# Mutating a minibinder against a Salix glutathione transferase

The target is a glutathione transferase from Salix.

Target sequence: MPAIWQIMWSKENQRERAIEEAIQHLKTLENELKDKRFFGGETIGLVDIAANFIGFWLGAVQEASGMELVNKERFPVLCRWIDEYVNCSVVKQNLPPRDKLIAFLQSRFSASSWKY

Starting binder sequence: QREFSEEELELAESQAKIVKKLAKERSSNVTVTVFIYEEDGHKVFAARLREGDNEYVLTLLQIP

Backbone model:
């Protein structure tokens, strides 16, 4: 399970460890990407598709939760990659309206507090 | 645990559509299979990407 999803649904005492694991995974991906446009080179490869949670979900999760795990100061290469990923025509054509995605996530964050 | 809502299923299926289309544009040899499972009390809508001996399982949407 991607560490980002663990951060969203973990109890507070487990969240810190999930964040540490996510940072290490993100650092690994940052270093592997380097100056490439995509992990597949000039075009989307299998690794890029497998990283969908970073490309699609992470920015929305951060905006909805107020968490700032990925930003240009910590992960400049991944931030550039996220922009490239969401601007692929297939991805762009199938993105939900941003305000609805954020509202959906905020609703689910509020709802998740009772699952304890 | 609860079931996915209609809105959650629509969002997860939209994510599956993106993954399937990207895989098809990349290579006709990539197969994408969607499935639902439970992990630690959470329902997970997931995709399995397979190309030859390479396999990735990625989460499209998870609910508490």
């Amino acid at each position: 399970m991607p560490a980002i999803w663990q951060i969203m649904w973990s109890k507070e005492n487990q969240r810190e460890r999930a964040i540490e694991e996510a940072i290490q995974h993100l650092k690994t991906l940052e270093n592997e990407l380097k100056d490439k446009r995509f992990f597949g080179g000039e075009t989307i490869g299998l690794v890029d598709i497998a990283a969908n949670f970073i490309g699609f979900w992470l920015g929305a999760v951060q905006e909805a939760s107020g968490m700032e795990l990925v930003n240009k100061e910590r992960f400049p290469v991944l931030c550039r990659w996220i922009d490239e990923y969401v601007n692929c025509s297939v991805v762009k054509q199938n993105l939900p309206p941003r305000d609805k995605l954020i509202a959906f996530l905020q609703s689910r964050f509020s709802a998740s507090s009772w699952k304890y | 645990q609860r079931e996915f809502s209609e809105e959650e299923l629509e969002l997860a299926e939209s994510q599956a559509k993106i993954v399937k289309k990207l895989a098809k544009e990349r290579s006709s040899n990539v197969t994408v299979t969607v499935f639902i499972y439970e992990e630690d009390g959470h329902k997970v809508f997931a995709a399995r990407l397979r190309e030859g001996d390479n396999e990735y399982v990625l989460t499209l949407l998870q609910i508490p």

All structures here were modeled, so every effect on binding is a prediction, not a measurement.

## The helix and the strands

The starting binder served as the template for trial 1. The mutation E7F replaced Glu7, which lay early in the binder's helix against target Phe104. Predicted affinity was essentially unchanged, and the template stayed. The new ring reached target Pro96, Lys100, Leu101 and Phe104, but binder Glu8 stopped packing against target Arg108, possibly offsetting the gain.

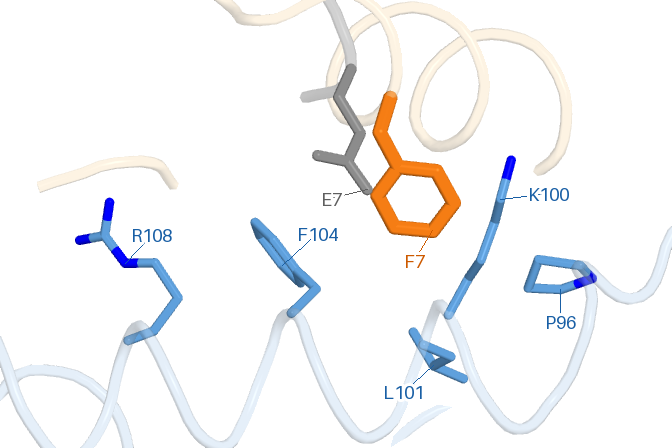
E7F, with the old side chain in gray, the new one in orange, and target Pro96, Lys100, Leu101, Phe104 and Arg108 in blue. In every panel, a dashed line is a polar contact in that particular model; the text goes by what most predictions agree on, which may be fewer bonds.

Trial 2 made T59V in the third strand, where binder Thr59 touched target Pro2 and Trp5. Computed binding held level, so the mutation was dropped. Valine, similar in shape but without the hydroxyl, kept only Trp5, suggesting that the hydroxyl mattered little.

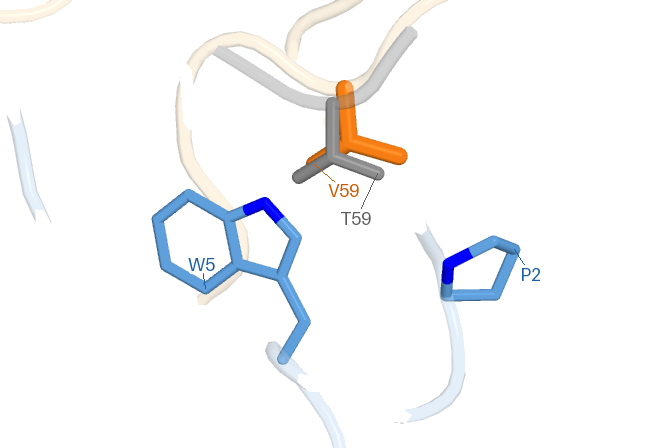
T59V beside target Pro2 and Trp5.

Trial 3 combined I18V, E25K, L49F and L60R. In the binder's helix, Ile18 met target Val91 and Asn94, while Glu25 grazed target Val90. In its strands, Leu49 touched target Leu46 and Ile49, and Leu60 made a backbone hydrogen bond with target Trp57. Predicted affinity decreased sharply, and the set was discarded. The binder could not be placed reliably, leaving no contacts from which to assign blame.

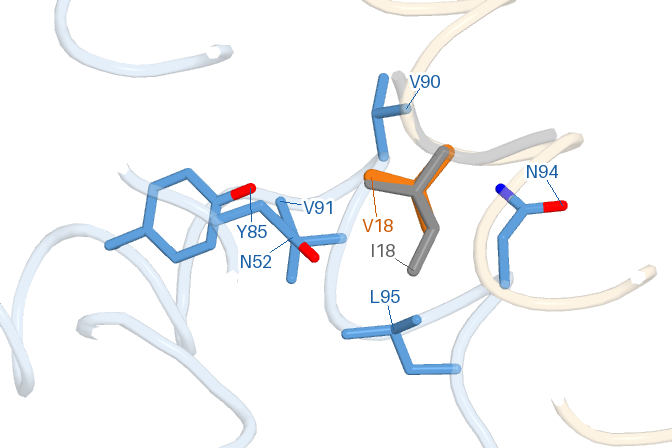
I18V among target Asn52, Tyr85, Val90, Val91, Asn94 and Leu95.

Trial 4 paired K21R with Q62E. Binder Lys21 rested on target Val90, and binder Gln62 lay against target Trp5 and Trp9, with a backbone hydrogen bond to Trp9. Computed binding hardly moved, and neither mutation was kept. Both replacements preserved those contacts, which probably relied on carbon chains and backbone more than on polar tips.

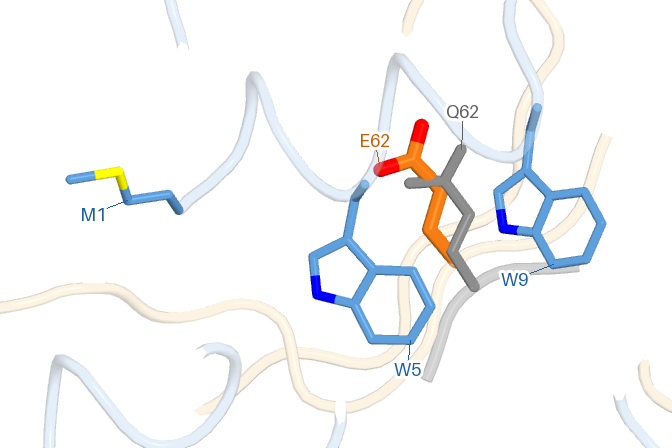
Q62E near target Met1, Trp5 and Trp9.

In trial 5, E51R reversed the charge of a second-strand binder residue that brushed target Leu46. Predicted affinity stayed about the same, as did the template. Arginine lay more fully against Leu46, but a leucine offers neither charge a partner, which may explain the indifference.

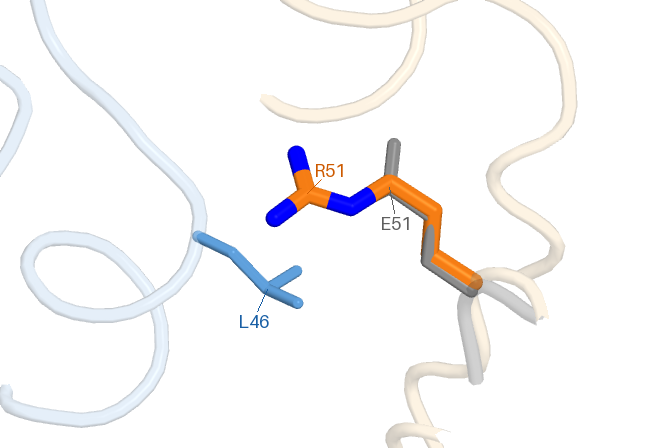
E51R next to target Leu46.

## Along the helix and the third strand

Trial 6 introduced E7R, E8Q, R26H and L58N. Binder Glu7 and Glu8 both touched target Phe104, and Glu8 formed a salt bridge with target Arg108. Binder Arg26 met target Gly45, and binder Leu58 met target Ala50. Computed binding went down, so the set was rejected. His26 and Asn58 kept their partners, but Arg7 had no lasting contact and Gln8 only skimmed target Trp9. Losing the salt bridge and the Phe104 packing was a plausible cause, though no mutation was isolated.

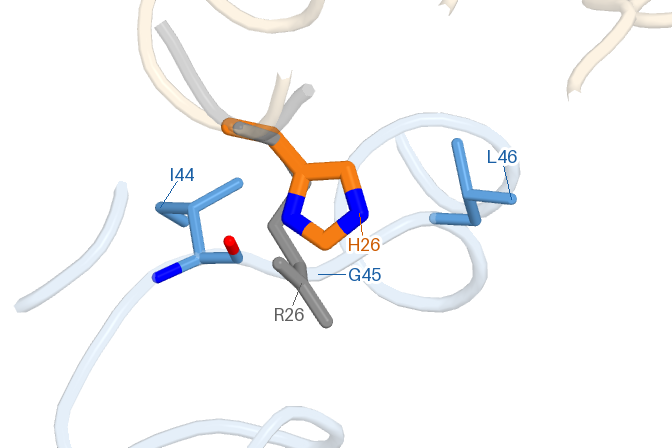
R26H beside target Ile44, Gly45 and Leu46.

Trial 7 returned with T59P to binder Thr59, the neighbor of target Pro2 and Trp5. Predicted affinity increased, and this design became the template. Proline touched Trp5, while binder Gln15 gained a hydrogen bond to target Trp57 and binder Ile18 reached target Phe56. Since valine had touched Trp5 without benefit, proline's restraint on the backbone may have been what helped.

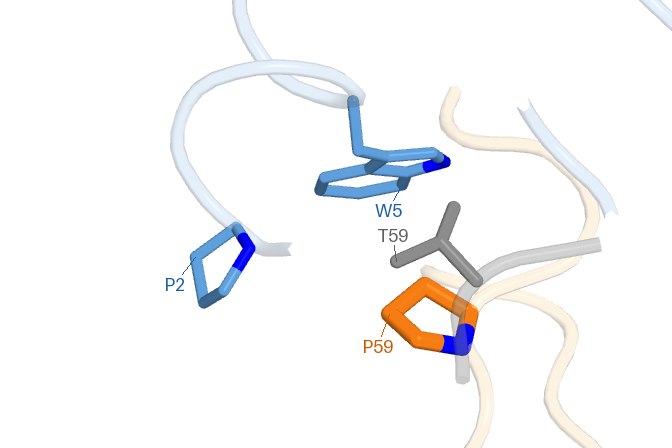
T59P with target Pro2 and Trp5.

Trial 8 tested K24A at a binder helix position with no persistent target contact. Computed binding was unaffected, and Lys24 stayed. Alanine also sat clear of the target, so there was presumably little to gain or lose.

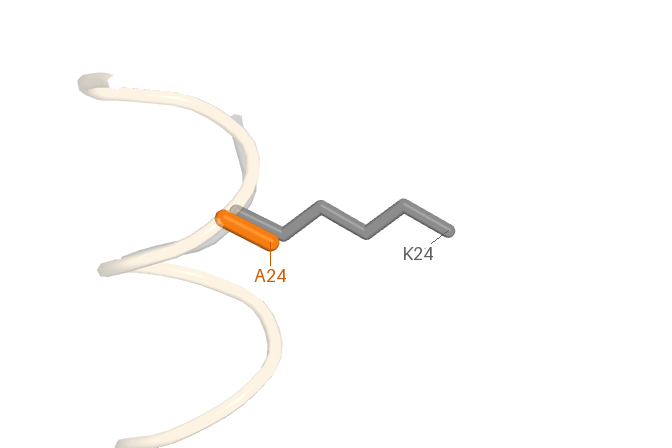
K24A, with no target residue near enough to draw.

Trial 9 put E7Y, I18R, K21F and A23I into the binder's helix. Glu7 had touched target Phe104; Ile18, target Phe56, Val91 and Asn94; Lys21, target Val90; and Ala23, only marginally, target Ile49. Computed binding went down steeply, and the template was retained. No dependable complex emerged. Forcing a charge into Ile18's largely nonpolar site could have been costly, but the other mutations may have contributed.

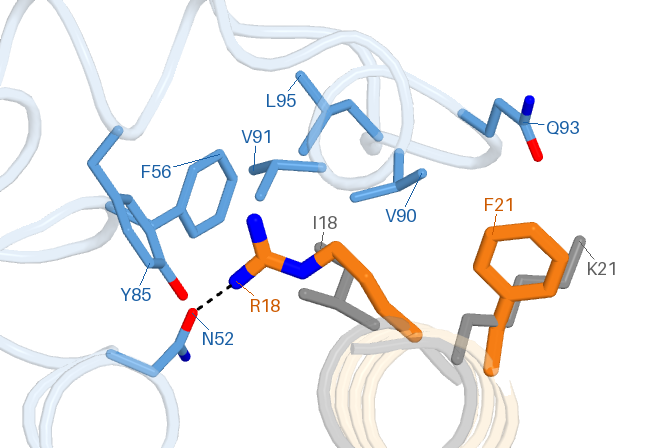
I18R and K21F among target Asn52, Phe56, Tyr85, Val90, Val91, Gln93 and Leu95.

## The end of the helix and the binder's C-terminus

Trial 10 joined R26H to L61M. Binder Arg26 lay against target Gly45 and Leu46, and binder Leu61 against target Trp57. Computed binding went up, and both mutations entered the template. His26 kept those neighbors and added a hydrogen bond to the backbone of target Ile44. Met61 spanned target Trp9, Trp57 and Phe104, as suits a flexible, sulfur-bearing chain among aromatic rings. Either mutation could have supplied the gain.

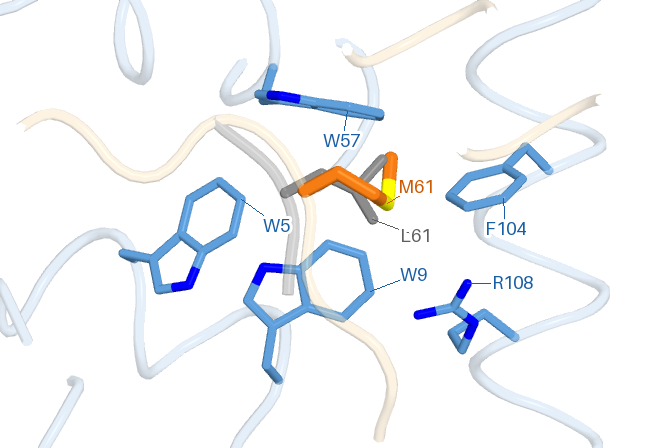
L61M amid target Trp5, Trp9, Trp57, Phe104 and Arg108.

Trial 11 made H26N and L60Y. Binder His26 held the target's Ile44–Leu46 stretch, while binder Leu60 lightly touched target Trp5, Asn52 and Trp57. Predicted affinity decreased, and the pair was set aside. Asn26 touched only Ile44, without the hydrogen bond, and Tyr60 remained peripheral. Binder Gln15 also lost its hydrogen bond to target Asn52, so either loss may have mattered.

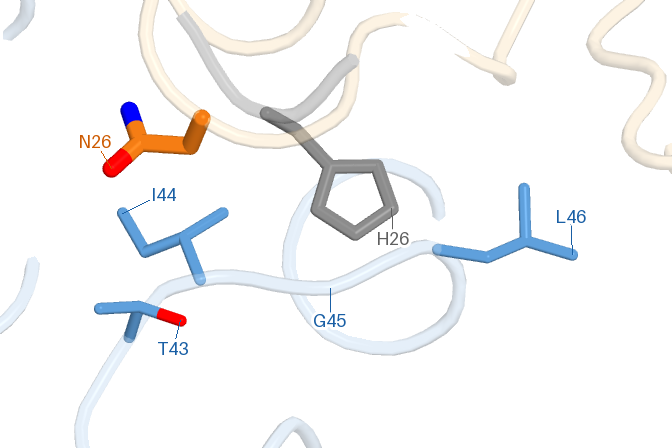
H26N by target Thr43, Ile44, Gly45 and Leu46.

Trial 12 brought together N54E, L58I, Q62V and P64D. Binder Asn54 had no regular partner, Leu58 touched target Ile49 and Ala50, and Pro64 touched target Arg108. Binder Gln62 lay against target Trp5 and Trp9, hydrogen-bonding to Trp5 and, through backbone, to Arg108. Predicted affinity increased, making this the new template. Ile58 kept leucine's contacts, while Glu54 and Asp64 only grazed the target. Val62 gave up the Trp5 hydrogen bond but reached target Met1, as did binder Glu39 and His42. Valine and isoleucine favor strands and might have steadied this one, but no single mutation could be credited.

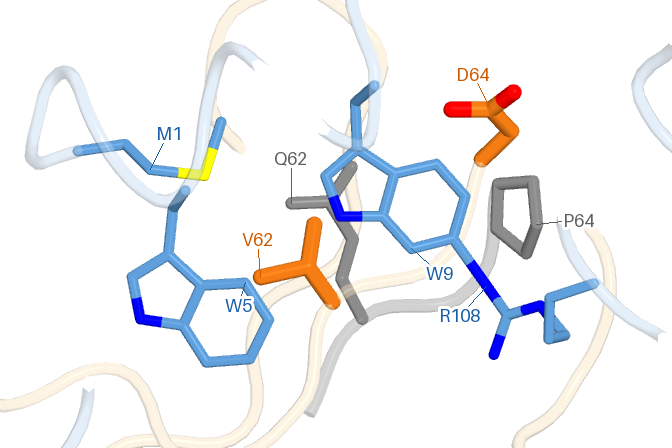
Q62V and P64D near target Met1, Trp5, Trp9 and Arg108.

## The helix face and the aromatic patch

Trial 13 tried K17R and E25Q in the binder's helix, where Lys17 touched target Asn94 and Glu25 skimmed target Val90. Computed binding showed no real change, and the template stood. Gln25 stayed marginal, and Arg17 hydrogen-bonded to Asn94, perhaps to little effect because water competes for such bonds.

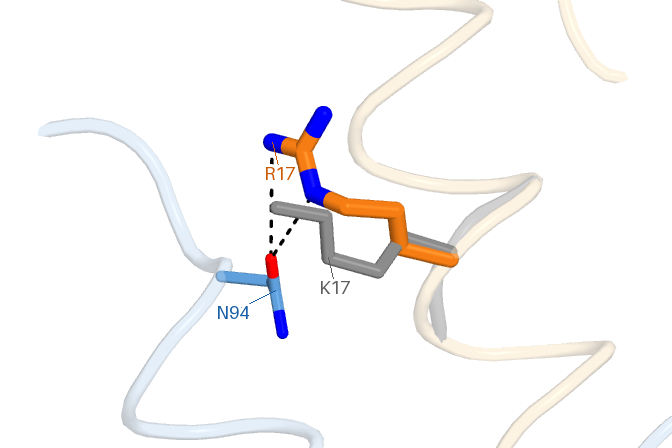
K17R alongside target Asn94.

Trial 14 combined E7L, at the binder's contact with target Phe104, and V30M, at a binder loop residue touching target Leu46. Predicted affinity decreased, so both were dropped. Leu7 added target Lys100 and Met30 kept Leu46, so local packing did not explain the decline. More distant losses may have counted, including binder Ser14's hydrogen bond to target Asn94 and the hold of binder Glu39 and His42 on target Met1.

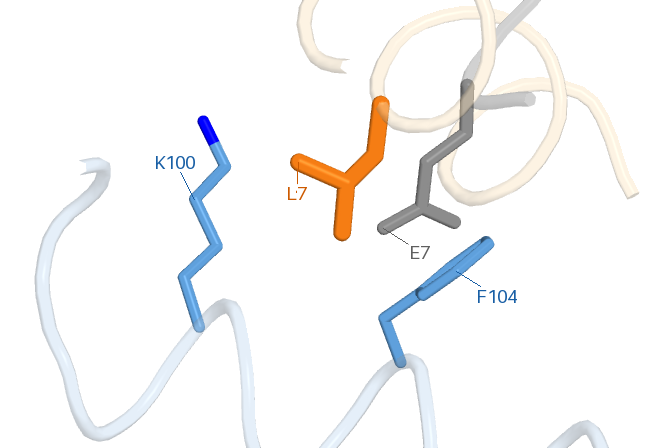
E7L with target Lys100 and Phe104.

In trial 15, M61Y and V62I enlarged adjacent binder residues. Met61 lay against target Trp57 and Phe104, and Val62 against target Met1, Trp5 and Trp9, with a backbone hydrogen bond to target Arg108. Computed binding went down, and the template was kept. Tyr61 added Trp9, and Ile62's backbone bond switched to Trp9. The extra bulk may have nudged the binder's helix, where Glu10, Gln15 and Ile18 lost interactions with target Lys100, Trp57 and Phe56, respectively.

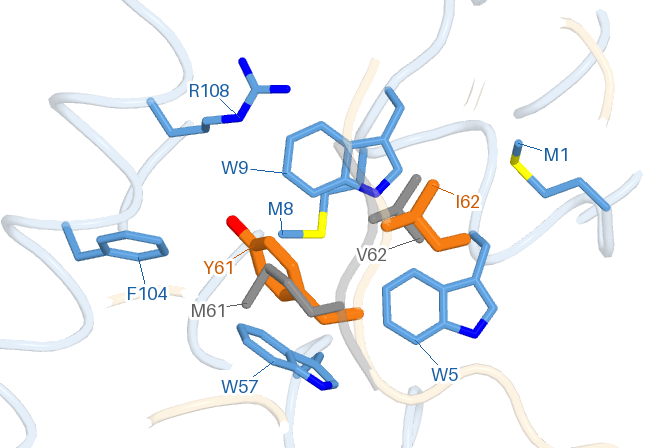
M61Y and V62I among target Met1, Trp5, Met8, Trp9, Trp57, Phe104 and Arg108.

Trial 16 used K21Q to remove the charge from binder Lys21, beside target Val90. Predicted affinity remained comparable, and the mutation was not adopted. Glutamine kept the contact, as arginine had, suggesting that a flexible carbon stem sufficed.

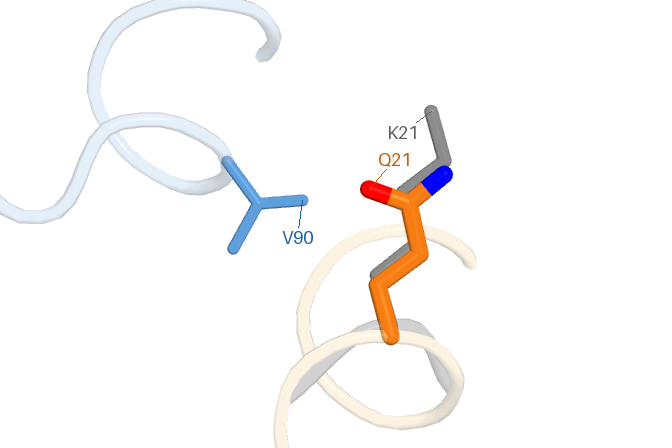
K21Q against target Val90.

Trial 17 paired L22I with E25M. Binder Leu22 nestled among target Ile44, Ile49, Tyr85, Val90 and Val91, while binder Glu25 brushed Val90. The outcome was a large decrease in predicted affinity, and both were rejected. Met25 settled against Val90, but Ile22 retained only Ile49 and Val91. Isoleucine branches closer to the backbone and probably filled the pocket less well, although it was not tested alone.

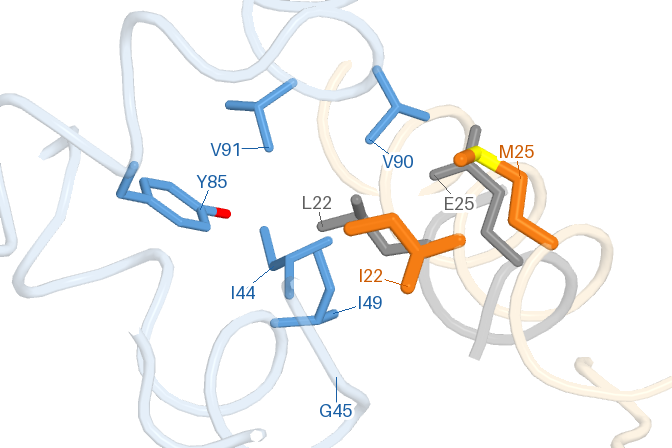
L22I and E25M near target Ile44, Gly45, Ile49, Tyr85, Val90 and Val91.

Trial 18 made the single mutation E8Y, replacing the binder glutamate that touched target Phe104 and formed a salt bridge with target Arg108. Computed binding went down markedly, so Glu8 stayed. Tyrosine touched both residues and hydrogen-bonded to Arg108, yet a neutral ring apparently could not replace the charge pair. This fitted the decline in trial 6, which included a neutral glutamine here.

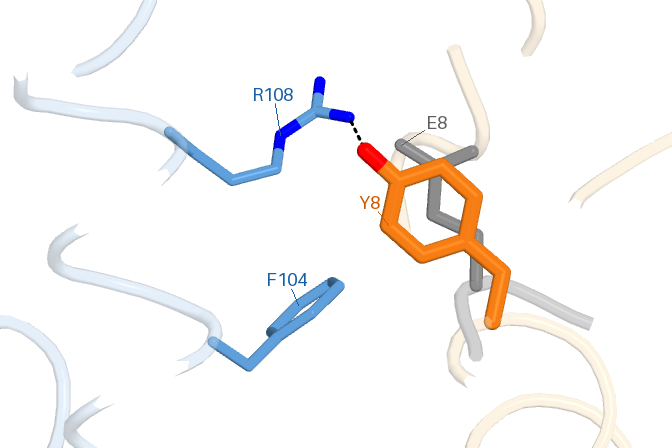
E8Y beside target Phe104 and Arg108.

In trial 19, V62Q restored the binder's original residue where Val62 met target Met1, Trp5 and Trp9. Predicted affinity was much the same, and the template kept valine. Glutamine regained the Trp5 hydrogen bond and lost Met1. This even trade suggested that trial 12's gain had not depended on Q62V.

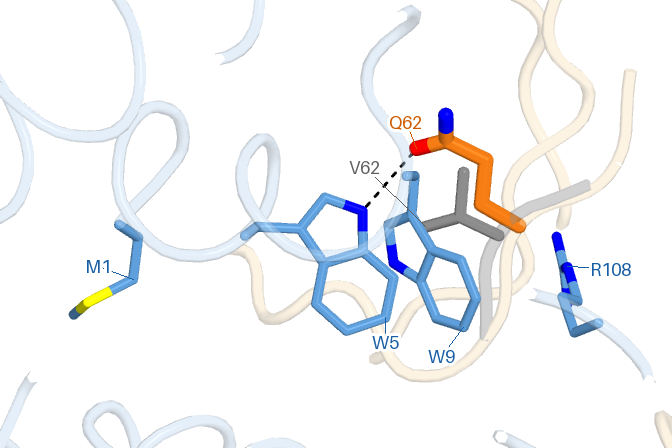
V62Q with target Met1, Trp5, Trp9 and Arg108.

## What the target wants from a binder

The best design came from trial 12 and carried R26H, N54E, L58I, T59P, L61M, Q62V and P64D. Its modeled interface was confident, and its predicted affinity was far above that of the starting binder.

Final binder sequence: QREFSEEELELAESQAKIVKKLAKEHSSNVTVTVFIYEEDGHKVFAARLREGDEEYVIPLMVID

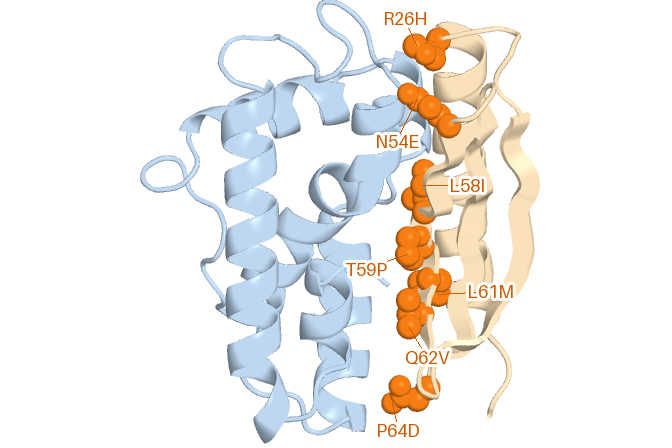
The final complex, with the target in pale blue, the binder in pale orange and side chains that differ from the start as orange spheres.

Along the binder's helix, the predictions favored an acidic residue at position 8 for target Arg108, and nonpolar Ile18 and Leu22 for the patch around target Ile49, Phe56, Tyr85 and Val91. The best model also placed binder Leu11 against target Pro96 and Phe104, and hydrogen-bonded binder Gln15 to target Asn52 and Trp57, though neither position was varied.

In the binder's third strand, the predictions favored Pro59 beside target Trp5, the only gain traced to one mutation. They also favored binder His26 at the target's Ile44 loop together with flexible Met61 against target Trp57 and Phe104. An aliphatic residue at binder position 58 appeared to suit target Ile49 and Ala50.

Binder positions 17, 21, 24, 51 and 62 tolerated some substitutions, while nonpolar residues at position 7 brought no predicted gain. The predictions argued against removing Glu8's charge and, less certainly because mutations were combined, against reshaping Leu22, putting a charge at position 18 or crowding positions 61 and 62.